Researcher: How does a binder grip a surface where greasy methionines, prolines and aromatic rings lie among charged side chains and exposed backbone? That is the problem at this site on an Actinomycetes protein, the Activator of Hsp90 ATPase homologue 1/2-like C-terminal domain-containing protein.

The target sequence is: MTETTYEVNISRYFDAAPELVYRAFTDPEQLAQWFGPLMFVVPIDTVDVDVRPGGHWKLTMVGKDNPEWRAPINATFTEVVENQLIVGYETAESIPGIEDGTQMSLSIEFIPEGDGTRLELRQGPFPEQMREMSELGWSQSFYKLDALLATPPQFRNTPVEDAS

The starting binder, a nanobody of 118 residues, is: EVQLVESGGGLVQPGGSLRLSCAASDYISSMIMVGWYRQAPGKGREFVAAILFFGYIVYADSVKGRFTISRDNSKNTVYLQMNSLRAEDTAVYYCAARPLRDYDRQYWGQGTQVTVSS

Modelled complex:
């Protein structure tokens, strides 16, 4: 039962070098600081990242004031080019509007632009309603990522205690 | 402002089933969370089930395997199918929603009574 499907395409500039933006996606301590829509946090103890083809990218988004709201991500890398490209997928299961077993891919390019980075993100397939929600969710996550990247480098790598 | 109207509550024997509905005045596809809470007499309000922003479905441990949450975006309605009902499921069931664009506000329905009694 397949509906017309769509792909999310986001092009976004970040005022930070590509290696810094790439690290924000691959460093568990940084992921725990920015990933997820505004009403969600990522507890550091849920983040498990093995950055290589066939490796995993796992975390759980938890409602900021609602610990029952748990949304686990369990993705697999298919391609990794350090500071340049991340490609992976997650297998859909029990998601309304998406057939079980559908591979939902994510591709992120980190392209130098001026002194910063042009991030090109592609994700899909999605039903139209989920595409729109995904776009809004990325927008909210990237708001937090902007804040992280504005932090001086010496503070970005400071260990973050678990929010338990 | 989001208005939520629950229906489908009632009296049922243990082991029975009910289906709750929640009609929303705004698009449920725009919610960071839409779901169900319940409050038994003399107790605090507790989480039951929700559909989250990325389509993730979450259940309280006490209802896993017995309750199923679903939605129909064309009818702007969220459902809670409650099977294998037990006396401890007796409560007022509230629909709740939190819009993505107004994420600091949670809206509530007026509630619908579910009573499980032999």
């Amino acid at each position: 039962m397949t509906e017309t499907t769509y792909e999310v395409n986001i092009s976004r500039y970040f005022d930070a070098a590509p290696e810094l933006v790439y690290r924000a996606f691959t460093d568990p301590e940084q992921l725990a600081q920015w990933f997820g829509p505004l009403m969600f946090v990522v507890p550091i103890d849920t983040v498990d990242v093995d950055v290589r083809p066939g490796g995993h990218w796992k975390l759980t988004m938890v409602g900021k004031d609602n610990p029952e709201w748990r949304a686990p991500i369990n993705a697999t890398f298919t391609e990794v080019v350090e500071n340049q490209l991340i490609v992976g997928y997650e297998t859909a299961e029990s998601i309304p509007g998406i057939e079980d077993g559908t591979q939902m891919s994510l591709s992120i390019e980190f392209i130098p632009e001026g002194d910063g980075t042009r991030l090109e993100l592609r994700q899909g397939p999605f039903p139209e309603q989920m595409r729109e929600m995904s776009e809004l969710g990325w927008s909210q996550s990237f708001y937090k990522l902007d804040a992280l990247l504005a932090t001086p480098p010496q503070f970005r790598n400071t260990p973050v205690e678990d929010a338990s | 402002e989001v208005q939520l109207v629950e229906s489908g509550g009632g009296l049922v024997q243990p082991g029975g089933s009910l289906r709750l509905s929640c009609a929303a005045s705004d698009y449920i596809s725009s919610m960071i969370m839409v779901g169900w809470y319940r409050q038994a007499p003399g107790k605090g309000r507790e989480f039951v089930a929700a559909i989250l922003f990325f389509g993730y479905i979450v259940y309280a441990d006490s209802v896993k395997g017995r309750f199923t949450i679903s939605r129909d975006n064309s009818k702007n309605t969220v459902y809670l199918q409650m099977n294998s009902l037990r006396a401890e499921d007796t409560a007022v069931y509230y629909c709740a929603a939190r819009p993505l664009r107004d994420y600091d506000r949670q809206y509530w329905g007026q509630g619908t009574q579910v009573t499980v009694s032999s």

Modeller: The structures and binding changes discussed here all come from a computational model, and none is measured. Numbering runs sequentially along each chain and follows no antibody scheme.

At the start, the binder's CDR1 sets I32 against target M39 and F40, and M33 against target W69. Its CDR2 reaches target P37, W69, A71, P72 and M133, while its CDR3 spans from the target's loop residues L38 and M39 to helical L136 and Q140.

Researcher: How would binding shift if the binder took on S29Y/M33F?

Modeller: It would likely weaken sharply. In CDR1, S29 only grazes target Q129 and M133, while M33 rests on target W69. With both made aromatic, the model cannot place the binder reliably, so there are no new contacts to read. The rings may be too bulky, but either substitution could be responsible.

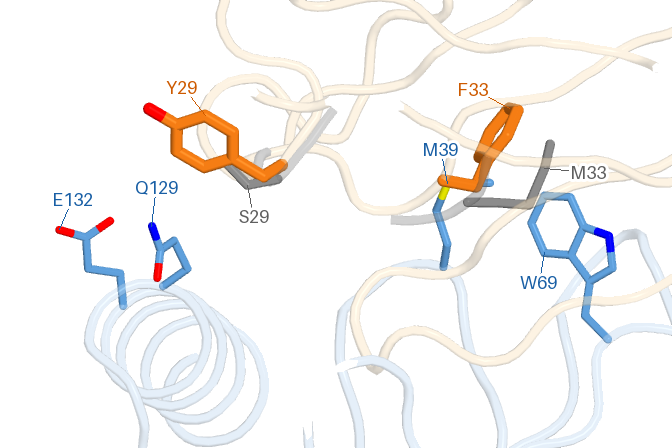
Binder S29Y/M33F is shown with target M39, W69, Q129 and E132, with old side chains gray, new ones orange and target residues blue. Each close-up shows one of several predicted models, with close polar atoms joined by dashes; the description keeps to bonds found in a majority of the models.

Researcher: If we swap in Y56N/L100Y, does the binder hold on any differently?

Modeller: Yes, it is predicted to lose some hold. Y56 in CDR2 lies against target A71 and P72 and hydrogen-bonds to the P72 backbone, whereas the shorter asparagine reaches only A71. In CDR3, tyrosine keeps L100's contact with target L136, but the packing against target Q140 goes, as does the bond from the binder's backbone to that residue. Either site could account for the decline.

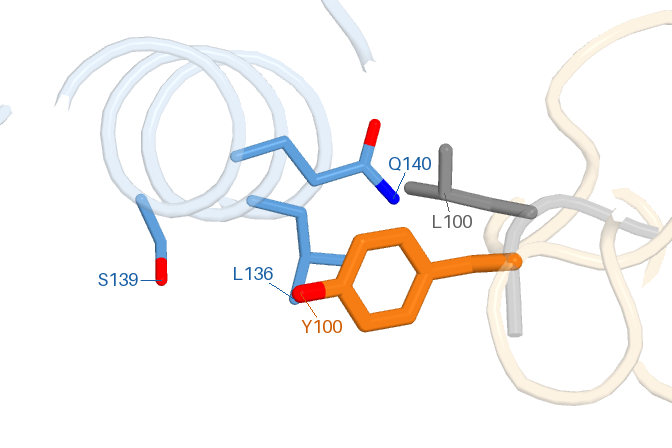
Binder L100Y is shown with target L136, S139 and Q140.

Researcher: Is S29T a neutral change as far as binding goes?

Modeller: Yes, it is predicted to be neutral. Threonine adds a methyl group and settles against target Q129, which serine only brushes, and binder V58 picks up target R70. These contacts bring no evident benefit, so the starting design remains the current lead.

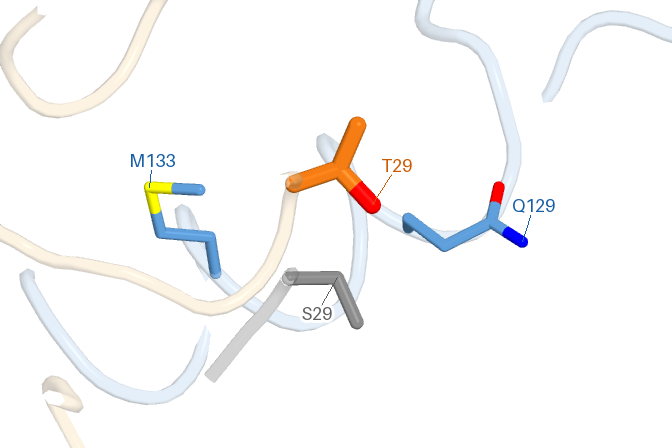
Binder S29T is shown with target Q129 and M133.

Researcher: Does S29T/I32S make the binder stickier?

Modeller: No, it is computed to be less sticky. T29 again meets target Q129. Nearby in CDR1, I32 covers target M39 and F40, but serine retains only M39, and the candidate falls behind even though framework F47 gains target W69. Since S29T alone is neutral, I32S is the likely cause, presumably because a small polar group covers this hydrophobic loop poorly.

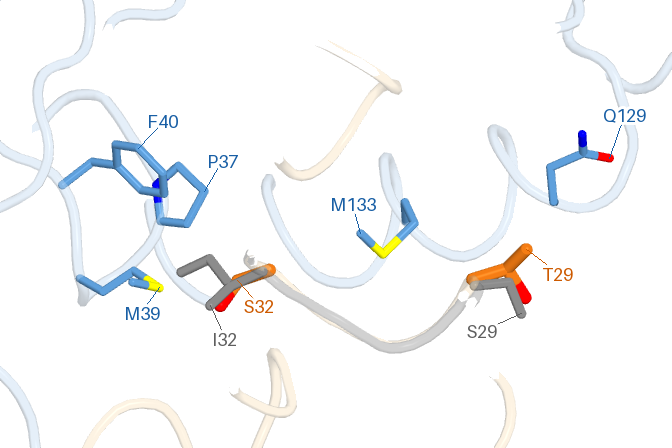
Binder S29T/I32S is shown with target P37, M39, F40, Q129 and M133.

Researcher: What would happen to binding with L52Y?

Modeller: It would probably weaken a great deal. L52 in CDR2 sits against target W69, and with tyrosine there, no dependable binding arrangement emerges. An aromatic ring can pair well with tryptophan, but my inference is that this space fits leucine and cannot take a longer, rigid side chain.

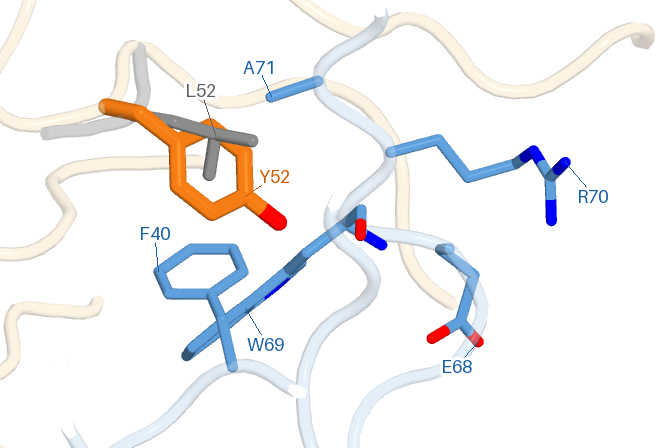
Binder L52Y, laid onto the earlier design's pose, is shown with target F40, E68, W69, R70 and A71.

Researcher: With R101K/Y103F swapped in, does the binder's hold change?

Modeller: Not really; the predicted hold is much as before. Both positions are in CDR3. Lysine leans on target L136, which R101 hardly reaches, and binder V58 gains target R70. Phenylalanine keeps Y103's contacts with target L38 and M39, suggesting that the hydroxyl is dispensable there. Neither substitution is kept.

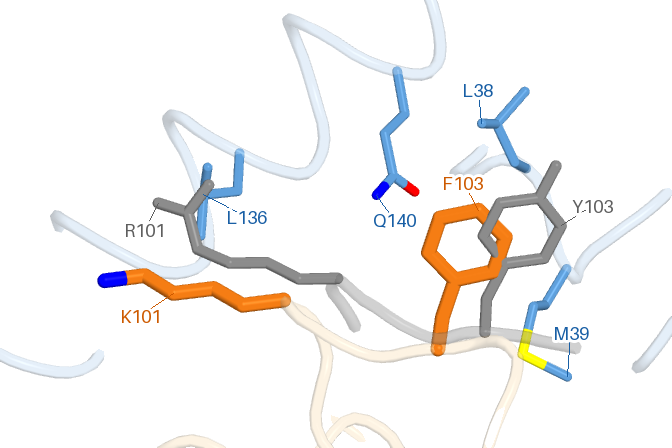
Binder R101K/Y103F is shown with target L38, M39, L136 and Q140.

Researcher: Is F54L/R101K neutral for binding?

Modeller: Yes, neutral in the model. F54 in CDR2 skims target I95 and M130, while leucine nestles against M130, M133 and S134 on the target's helix. K101 again meets target L136. The contacts do not explain why this closer packing brings no gain, and the current lead stays unchanged.

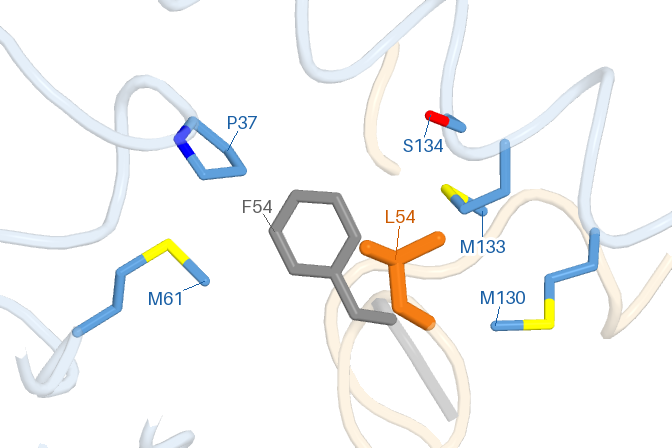
Binder F54L is shown with target P37, M61, M130, M133 and S134.

Researcher: Does S29H make the binder stickier to the target?

Modeller: No, it is expected to be about equally sticky. Like threonine, histidine turns serine's glancing contact with target Q129 into a fuller one. Simply covering more of that flexible, polar side chain seems to be worth little, and the current lead keeps serine.

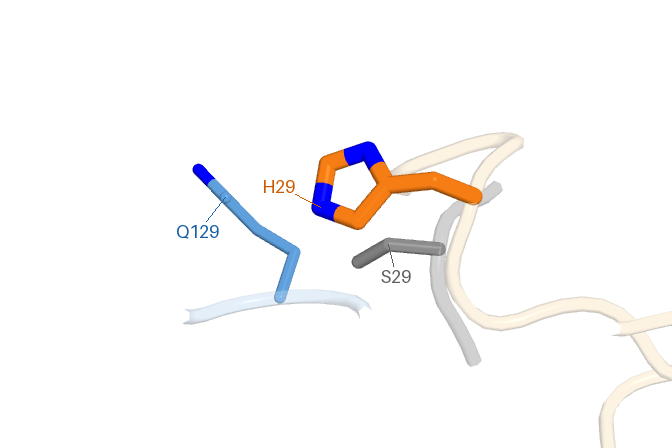
Binder S29H is shown with target Q129.

Researcher: How would binding respond to Y56G?

Modeller: It would likely fall off steeply. Glycine removes the side chain that lies on target A71 and P72 and bonds to the P72 backbone, and the model finds no trustworthy placement for this candidate. Glycine may also loosen CDR2. Together with the asparagine candidate, this suggests that position 56 needs a large side chain to reach the target's strand.

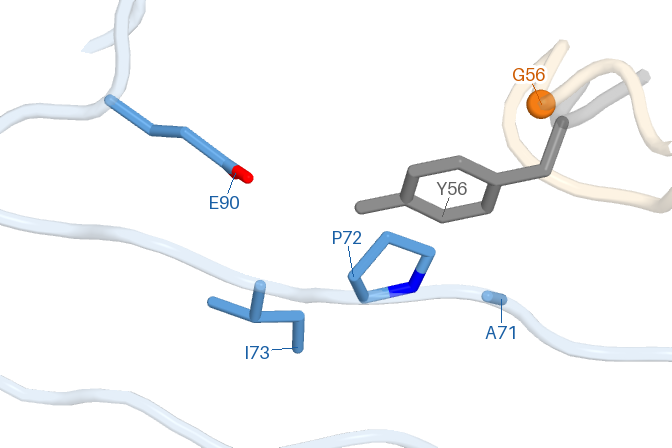
Binder Y56G is shown with target A71, P72, I73 and E90.

Researcher: If we put in I32R, does the binder grip any differently?

Modeller: Yes, it loses much of its predicted grip. Isoleucine's contacts with target M39 and F40 give way to a complex too uncertain to interpret. Arginine would bring a long, charged group to a greasy patch, where shedding water is costly. As with serine, the inference is that this loop prefers a hydrophobic partner.

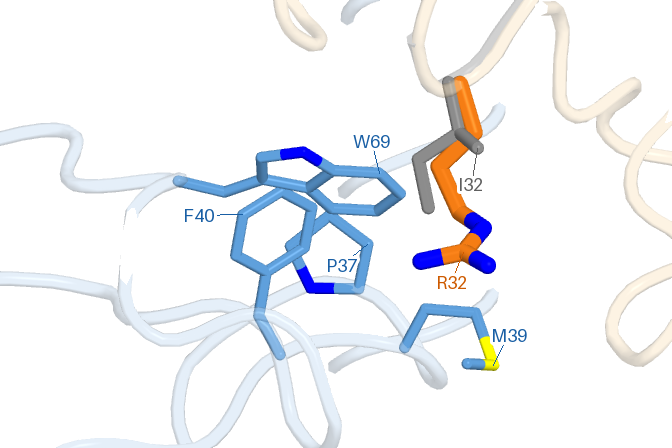
Binder I32R, laid onto the earlier design's pose, is shown with target P37, M39, F40 and W69.

Researcher: Is L100M a neutral substitution?

Modeller: No, it is predicted to be beneficial. Leucine contacts target L136 and Q140, with a backbone hydrogen bond to Q140. Methionine keeps L136, lets go of Q140 and reaches target M133. Its flexible, unbranched chain may follow the hydrophobic face of the helix more closely. This candidate becomes the current lead.

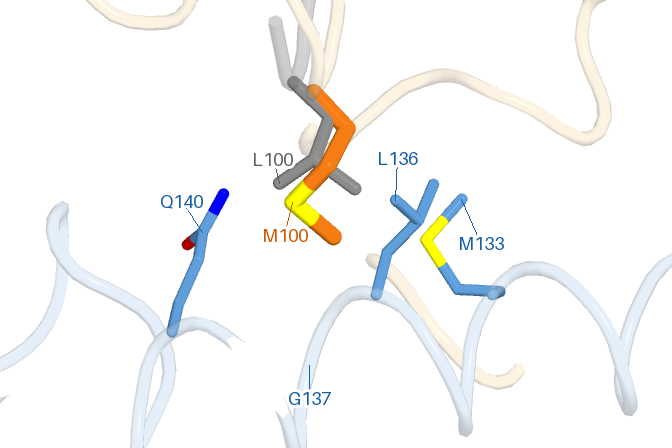
Binder L100M is shown with target M133, L136, G137 and Q140.

Researcher: Does adding F53H make the binder stickier?

Modeller: No, far less sticky, by prediction. In the current lead, F53 of CDR2 sits among target P37, F40, M61, A71 and M133. With histidine, the model cannot settle on how the binder docks. A smaller, more polar ring probably fills this hydrophobic pocket poorly and finds few partners for its nitrogens, so the substitution is dropped.

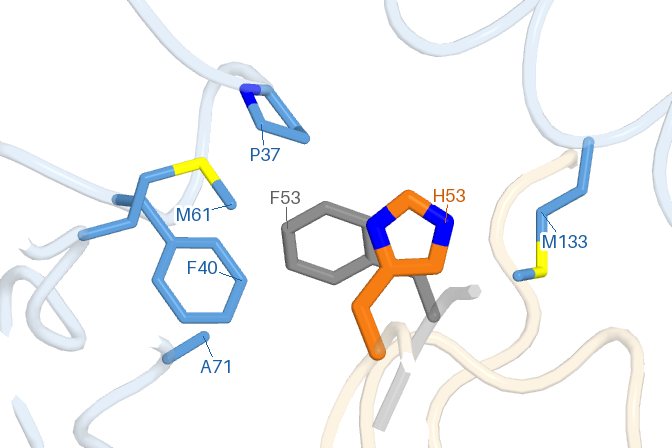
Binder F53H is shown with target P37, F40, M61, A71 and M133.

Researcher: How would binding shift with F53W/F54L?

Modeller: It would probably strengthen. Tryptophan keeps target P37, F40, M61 and M133, gives up A71, and hydrogen-bonds to the M133 backbone, which phenylalanine's ring cannot do. L54 touches target M130, M133 and S134, as F54 already does in the current lead, and binder L52 gains target F40.

The larger ring is a plausible source of the gain, but no candidate tests it alone. Both substitutions join L100M in the current lead.

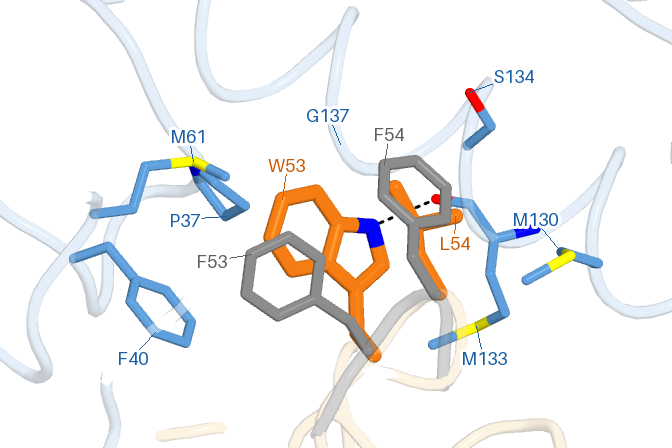
Binder F53W/F54L is shown with target P37, F40, M61, M130, M133, S134 and G137.

Researcher: If we swap in S30R/V58S, is the hold any different?

Modeller: Yes, the binder is modelled as holding on better. In CDR1, S30 just brushes target M133, and arginine makes only faint contact with target E132 and M133. In CDR2, V58 rests on target R70, while serine hydrogen-bonds to the backbone of target E68 and R70.

A small hydroxyl side chain suits exposed backbone, though attraction between arginine and E132 could also help. Their effects cannot be separated here, and both pass into the current lead.

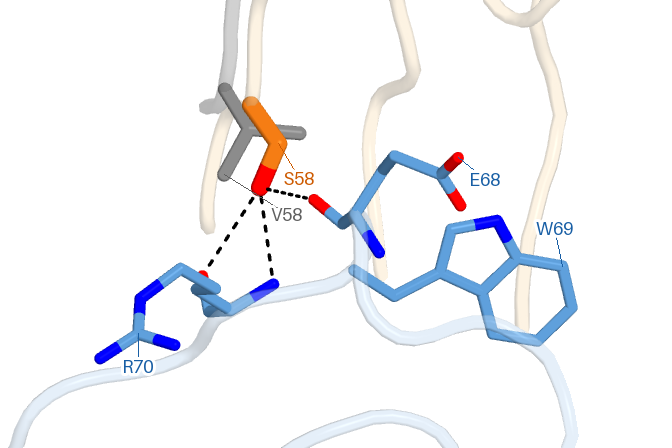
Binder V58S is shown with target E68, W69 and R70.

Researcher: Is Y56W neutral as far as binding goes?

Modeller: No, the computed effect is beneficial. In the current lead, Y56 lies on target A71 and P72 but lacks its earlier hydrogen bond. Tryptophan keeps that packing, extends to target M61 and bonds to the P72 backbone. Elsewhere, binder I32 gains target P37, while binder S29 loses a hydrogen bond to target Q129.

The indole probably helps by combining a broader surface with a hydrogen-bond donor, which fits the setbacks with asparagine and glycine. The substitution is kept.

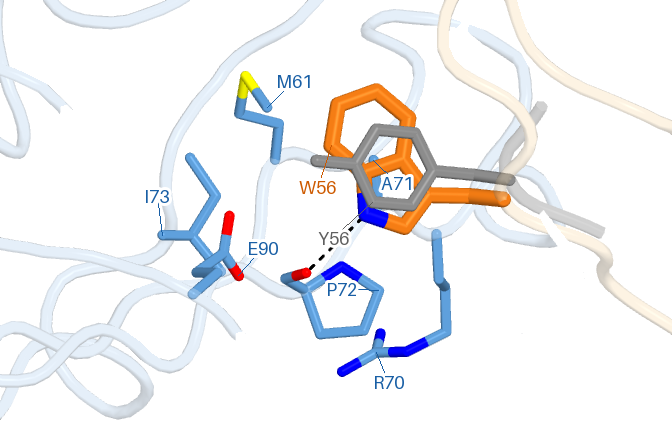
Binder Y56W is shown with target M61, R70, A71, P72, I73 and E90.

Researcher: Which design comes out best overall?

Modeller: The one carrying S30R/F53W/F54L/Y56W/V58S/L100M. It is predicted to bind far better than the starting design, and its interface is modelled with confidence.

Its sequence is: EVQLVESGGGLVQPGGSLRLSCAASDYISRMIMVGWYRQAPGKGREFVAAILWLGWISYADSVKGRFTISRDNSKNTVYLQMNSLRAEDTAVYYCAARPMRDYDRQYWGQGTQVTVSS

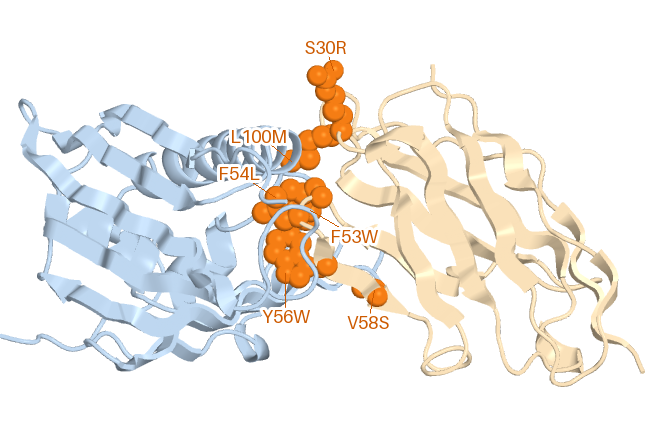
The whole final complex is shown with the target pale blue, the binder pale orange and the side chains that differ from the start as orange spheres.

Researcher: What does this target want from a binder, then?

Modeller: The predictions favor a hydrophobic center bordered by hydrogen bonds to the target's backbone. In CDR2, that means a large aromatic at 53 for the pocket of target P37, F40, M61, A71 and M133. W53's hydrogen bond is absent from the final complex, so packing looks like the steadier feature. Binder position 56 suits a large ring that can bond to target P72, and serine at 58 meets the backbone of target E68 and R70, though its benefit appears only alongside S30R. Leucine fits at binder positions 52 and 54.

Outside CDR2, the predictions favor isoleucine at 32 against target P37, M39 and F40, and methionine at 100, which in the final complex touches target P37, M133 and L136 and regains the backbone bond to Q140. Binder M33, Y37, F47, L52 and R98 surround target W69, and a ring at binder position 103 covers target L38 and M39.

They disfavor polar or charged replacements at binder position 32, histidine at 53, small residues at 56, tyrosine at 52, and aromatics placed together at 29 and 33. Extra contact from binder positions 29 or 101 brings no clear predicted gain.